Substitutions in a minibinder against a Chitinophagaceae thioredoxin family protein

The target is a thioredoxin family protein from Chitinophagaceae.

Target sequence: MRYLLVTLFIGISVLSAKAQQYEVVKDRTGKNLLKGFVTDSILRADTINYKWFGEHQAAYTPPETVVKAFADTKDNVSILIFFGTWCADSHYVIPRFYKILEQVGFDKNRLTVFALDRTKKDNAHFATNMNIAHVPTIIILKDGKELGRVVEYGPSGKFDEELATILKKAM

Starting binder sequence: MTVKEAKEEVKKALEDYEKSPKGSKKAAYNLFKALLNLFIVLKENGMPEEKAAEKLSKFEPYKVDEEQIKRIKEVLEEI

Modelled complex:
């Protein structure tokens, strides 16, 4: 009996070298904040510093009308988010917004997220050029044109319904 | 919008900027909007965000000098 020697092929997983496009800076009180391009993965991975992310997601059930507006338009729009890891309004809005995007399977390549310092600056001048005065701000774009934005909770106080109304312009 | 179409919009906005009076905030803003749109379109077409940002994110608002114009032209040739 001749046993064939099986050559062991070591499968090389391509480790994506994650180029960090954000920095950790300190505010005036010595508290760390993020500044630059971020994703939700950072907020989900650090459950000590960003415990608020999971808590606010757990507290929220996206309304069906909001989910439908996002589902119907998700292939036609791009989204910008400006927020502060230091900002309580951002702690409320951003995790809830991500829950909507998750439910509709929103393409992350259509989403761009900026963490801002306390002066409302990112590391690449996007916030200044988009006239961001308050966080969070969520901007809906279609074909390079702004359809609308929701600042903080929006005029009604229901940021999610405000966004759904803006998305009707993309239909 | 295709990458080619977004690149053409940047080229047009850059040409308009170069023909504008020096320091035109309107022309500089229009160029920034075209660059932002190209950044978004590149990502939507599969360019990793960090690569797109490295190419397109270092332009100061309302301040587009000859060095930045040269950089924009180089980026357009790269992609």

All structures and outcomes here are predictions, with no binding measurements behind them.

N37T/E44Y/E50F is predicted to be strongly deleterious relative to the starting binder, which remains the parent sequence, the best design so far. In the parent, binder N37 hydrogen-bonds to the backbone of target G144, and binder E50 touches target A19. Binder E44, on helix 2, hydrogen-bonds to target S78 and forms a salt bridge with R110. The variant has no reliable binding mode, so the damage cannot be traced to one substitution.

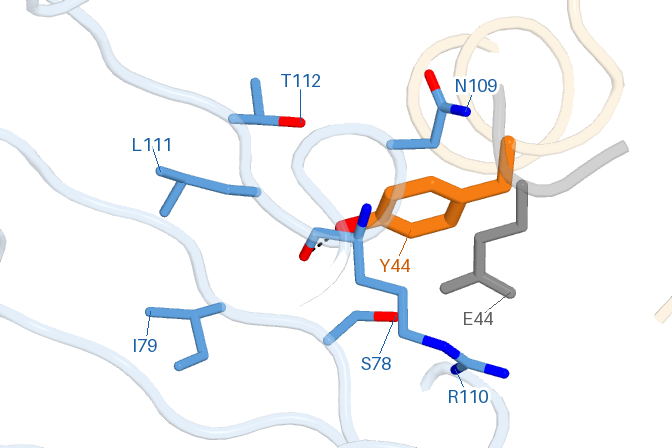
E44Y near target S78, N109 and R110, with the old side chain gray, the new one orange and target residues blue. Each close-up shows one of several predicted models, with close polar atoms joined by dashes; some don't hold up in repeat predictions, and the text doesn't count them.

F32M/A53S/E60D is predicted to be neutral and is not kept. On helix 2, binder F32 lies against target F126, N129 and M130, whereas methionine reaches only N129. Binder S53 and D60 preserve contacts with target F37 and H125, respectively. Unless the substitutions offset one another, the ring at position 32 appears dispensable.

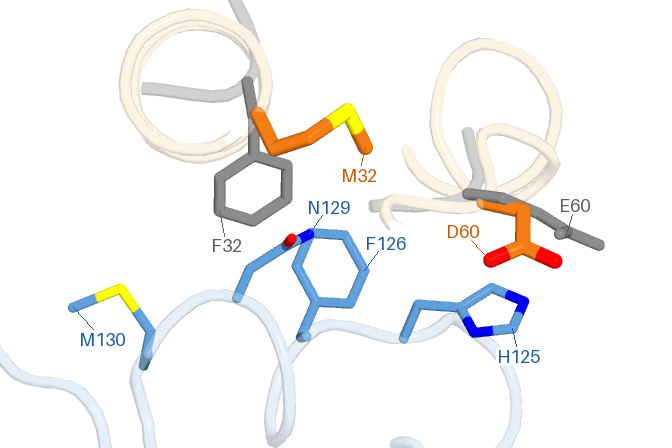
F32M and E60D with target H125, F126, N129 and M130.

For F39Y, the predicted effect is strongly deleterious. Binder F39, on helix 2, rests against target F37 and T112, and the tyrosine variant cannot be placed with confidence. The added hydroxyl may lack room or a hydrogen-bonding partner there.

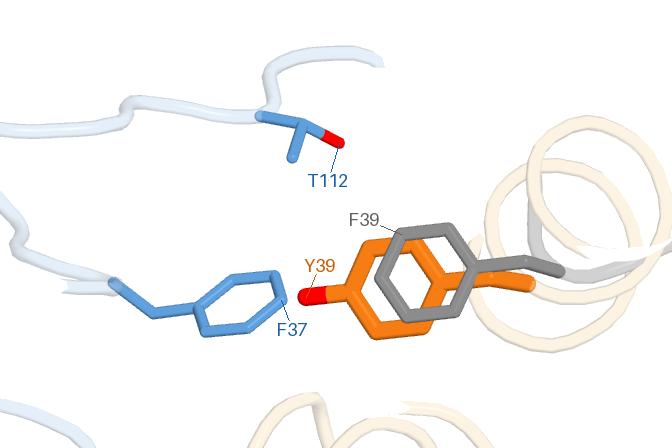
F39Y beside target F37 and T112.

K43L is also predicted to be strongly deleterious. Binder K43, on helix 2, contacts target N109 and hydrogen-bonds to T112 and the backbone of L111. Leucine is shorter and has no side-chain donor, which plausibly explains why no dependable complex emerges.

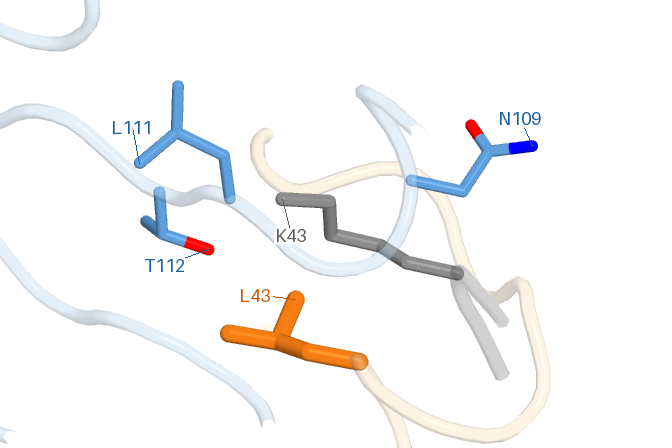
K43L with target N109, L111 and T112.

E44M/E60S is predicted to be deleterious. Binder M44 lies along target N109 and R110 but gives up the salt bridge and the hydrogen bond to S78. In the binder's loop, S60 still touches target H125. The lost polar contacts at position 44 are the likelier cause, though neither substitution is tested alone.

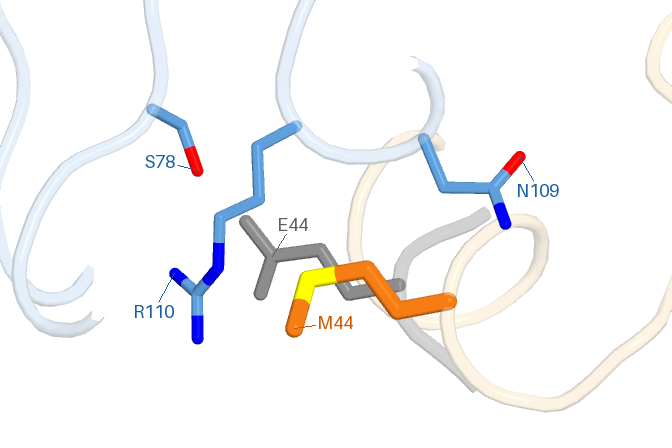
E44M near target S78, N109 and R110.

The prediction for E44Y/E50Q is strongly deleterious. The binding mode is uncertain, so the new contacts cannot be read. Both variants carrying E44Y fare this way, suggesting that a bulky ring is a poor replacement for the carboxylate facing target S78 and R110. Both also alter binder E50, however, which may contribute.

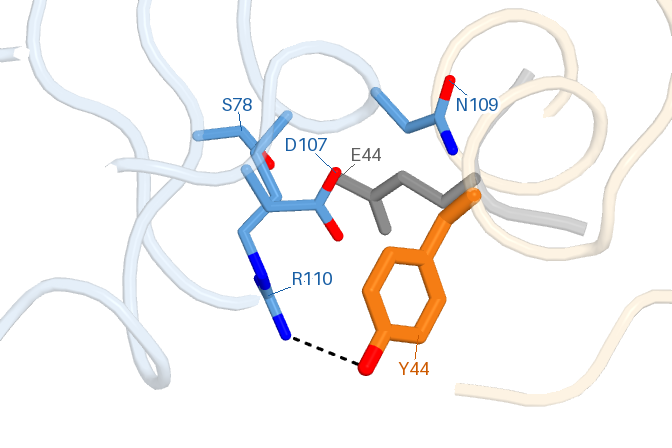
E44Y with target S78, D107, N109 and R110.

Y29K/F32N/P61G is predicted to be strongly beneficial and becomes the parent sequence. Binder N32 stays against target F126 and N129, and its amide adds hydrogen bonds to N129 and the A124 backbone, which phenylalanine cannot make. Binder K29 meets target N129 more fully than tyrosine does, while G61 in the loop gives up proline's contact with it.

The binder also shifts, bringing its K33 onto target M130 and its L36 onto F114, and losing contact with target G144 and A19. The new hydrogen bonds are an attractive explanation, but the credit belongs to the three substitutions together.

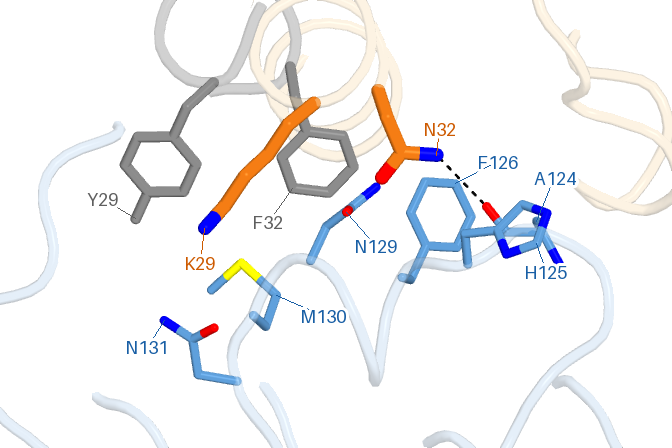
F32N and Y29K beside target A124, F126, N129 and M130.

K33Q/I40V/E54D is predicted to be strongly deleterious. Binder Q33 keeps the contact with target M130, V40 only grazes the surface around T112, much as isoleucine does, and position 54 has no stable partner either way. These local changes explain little. The binder shifts, however, and its N32 loses target F126 and the A124 backbone, which may account for the decline.

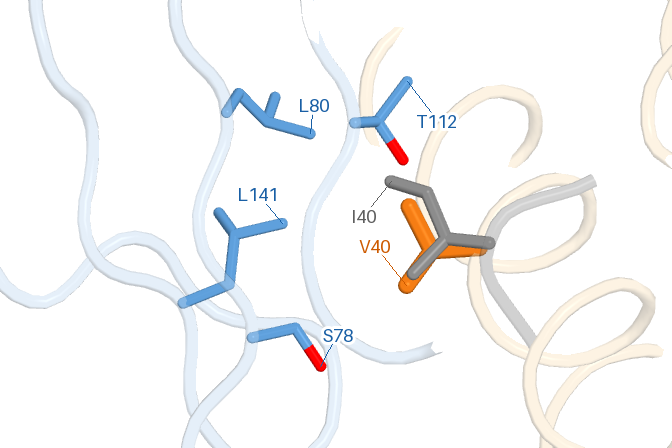
I40V near target S78, L80, T112 and L141.

With F39T/F59L, the predicted effect is deleterious. Binder T39 only brushes target F37, whereas phenylalanine covers both F37 and T112. Binder position 59, on helix 3, makes no lasting contact before or after. The smaller side chain at 39 may be responsible, but the pair does not isolate it.

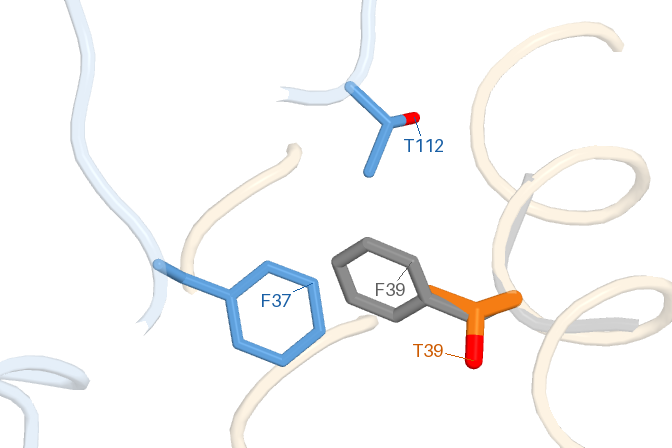
F39T beside target F37 and T112.

L56V is predicted to be strongly deleterious. Binder L56, on helix 3, has no steady target contact in this parent, and valine merely skims target F126. Yet the binder moves: its N32 loses target A124 and F126, and its L36 loses F114. A shorter, beta-branched residue may disturb the helix packing that positions these side chains.

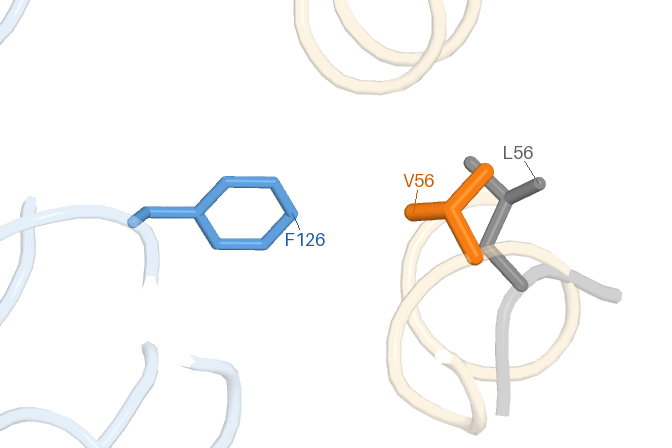
L56V near target F126.

E49H/S57K is predicted to be strongly beneficial, and both substitutions on helix 3 enter the parent sequence. Binder H49 settles against target T39, which glutamate scarcely reaches, while K57 makes only a glancing contact with target Q21. Binder I40, K43 and L56 also gain contacts with target T112, F37 and F114, respectively. The histidine ring may help seat the binder on the target's strands, although its effect cannot be separated from the lysine's.

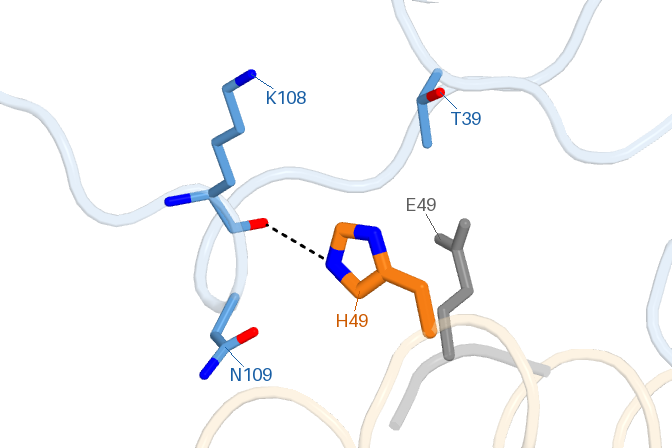
E49H with target T39, K108 and N109.

For F59V, the prediction is beneficial, and the substitution is carried forward. Binder F59 just grazes target A124, and valine has no steady contact. Nearby, binder Y62 gains contacts with target K121 and N123 and a hydrogen bond to the D122 backbone, while binder F39 loses target F37 and T112. The gain therefore seems indirect, perhaps because valine lets the adjoining binder loop settle against the target.

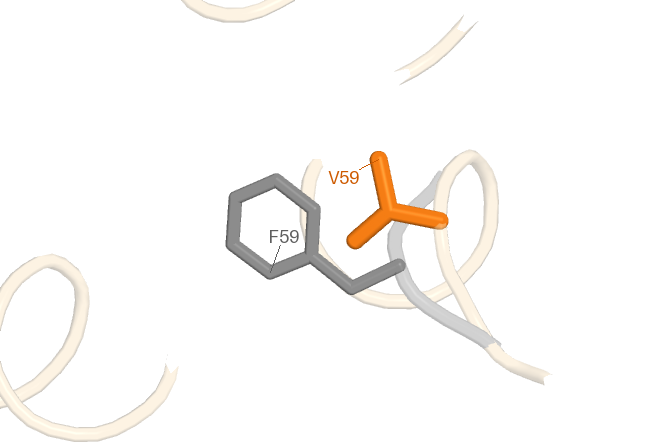
F59V, with no target residue close enough to be drawn.

E60Y is predicted to be strongly deleterious. In the binder's loop, E60 touches target N123, whereas tyrosine reaches A124, F126 and N129 and hydrogen-bonds to N129. Meanwhile, binder I40 loses its packing against target T112, and K43 against both F37 and T112, although F39 regains those two and K43 hydrogen-bonds to T112. The ring may unsettle the central fit, so extra local contacts need not mean a better design.

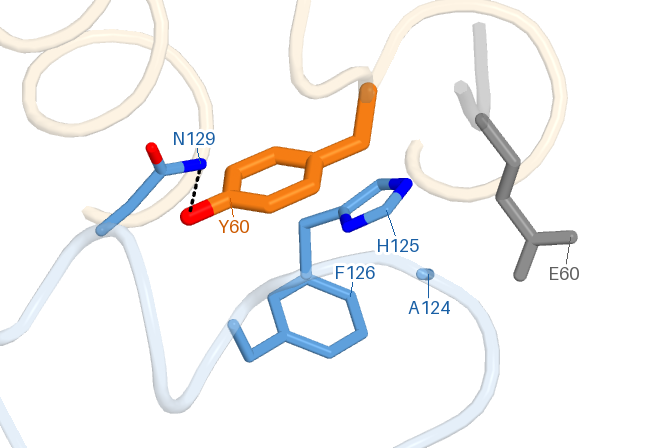
E60Y near target A124, F126 and N129, with the old binder laid onto the new pose.

G46L is predicted to be strongly deleterious as well. Binder G46, in the loop between helices 2 and 3, lightly touches target N109, and leucine finds no stable partner. Binder E44 gains contact with target R110 but loses its backbone-to-backbone hydrogen bond with N109. Glycine probably permits a turn that leucine strains.

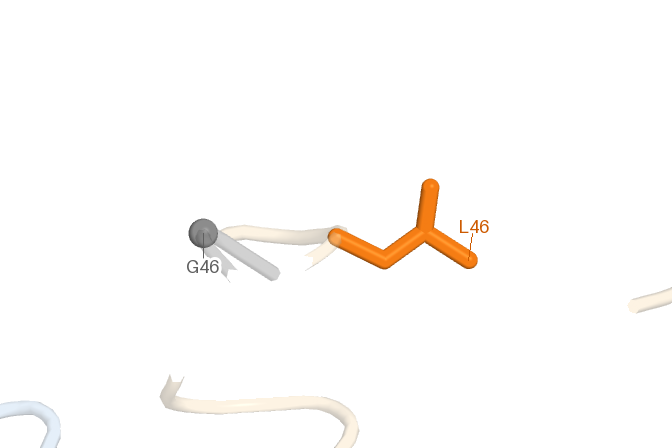
G46L, with the old binder laid onto the new pose and no target residue close enough to be drawn.

The predicted effect of L56E is strongly deleterious. In this parent, binder L56 nestles among target F37, F114 and F126. Glutamate loses F114 and puts a negative charge on this aromatic patch, close to target D122. Burial and repulsion probably outweigh a new salt bridge between binder K57 and target E23.

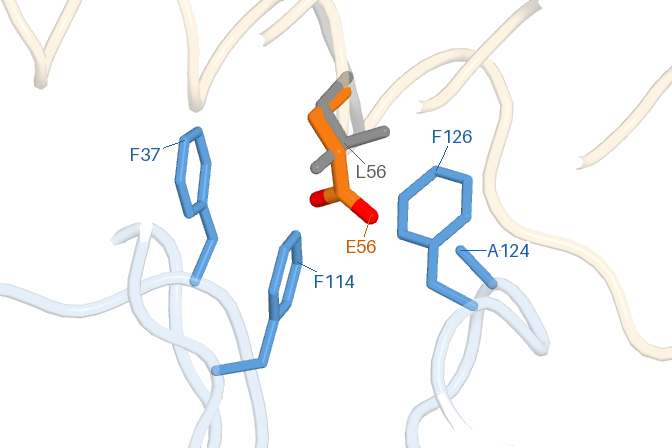
L56E among target F37, F114, A124 and F126.

K33Q/L36F is predicted to be strongly deleterious. Binder F36 touches the same target residues as leucine (L80, F114, F126 and M130), while Q33 trades target M130 for a hydrogen bond to the N129 backbone. Binder N32 loses both its hydrogen bonds and its contact with target F126. The larger ring may push helix 2 out of place, but K33Q also occurs in the other variant that dislodges N32, so either could be responsible.

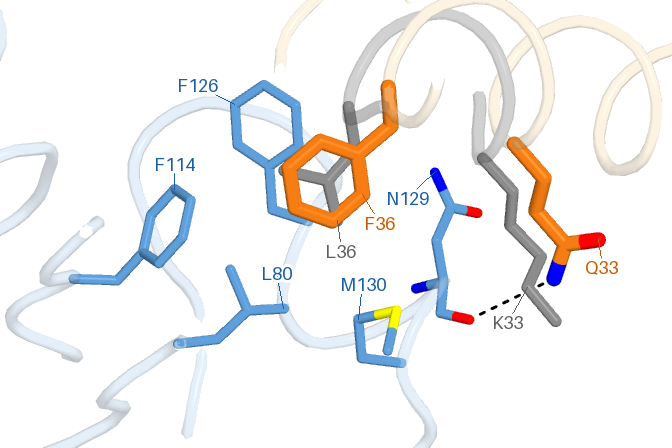
L36F and K33Q with target L80, F114, F126, N129 and M130.

The best design overall carries Y29K/F32N/E49H/S57K/F59V/P61G. It has a confidently modelled interface and is predicted to be far better than the starting binder.

Final binder sequence: MTVKEAKEEVKKALEDYEKSPKGSKKAAKNLNKALLNLFIVLKENGMPHEKAAEKLKKVEGYKVDEEQIKRIKEVLEEI

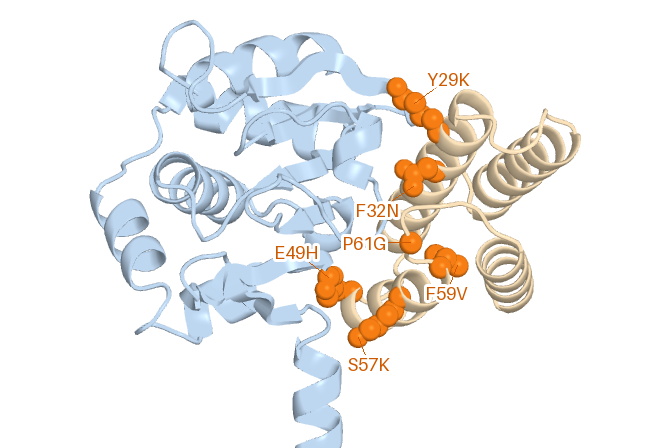
The final complex, with the target pale blue, the binder pale orange and the side chains that differ from the start as orange spheres.

The predictions favor a binder that covers the target's hydrophobic patch of F37, L80, F114, F126 and M130 with medium-sized aliphatic side chains, here leucines at binder positions 36 and 56. Polar anchors flank this patch. On one side, binder N32 hydrogen-bonds to target A124 and N129, with binder K29 and K33 alongside. On the other, binder K43 donates a hydrogen bond to the target L111 backbone, and binder E44 accepts one from target S78.

Around the edges, the predictions favor binder H49 against target F37, V38 and T39, and binder Y62 against the target loop from K121 to H125. They also favor valine over phenylalanine at binder position 59, and keeping glycine at 46 and phenylalanine at 39. They disfavor valine or a negative charge at 56, leucine at 43 or 46, and tyrosine at 39 or 60. Replacing E44, or introducing K33Q or L36F, also looks unfavorable, though that evidence comes only from combined substitutions.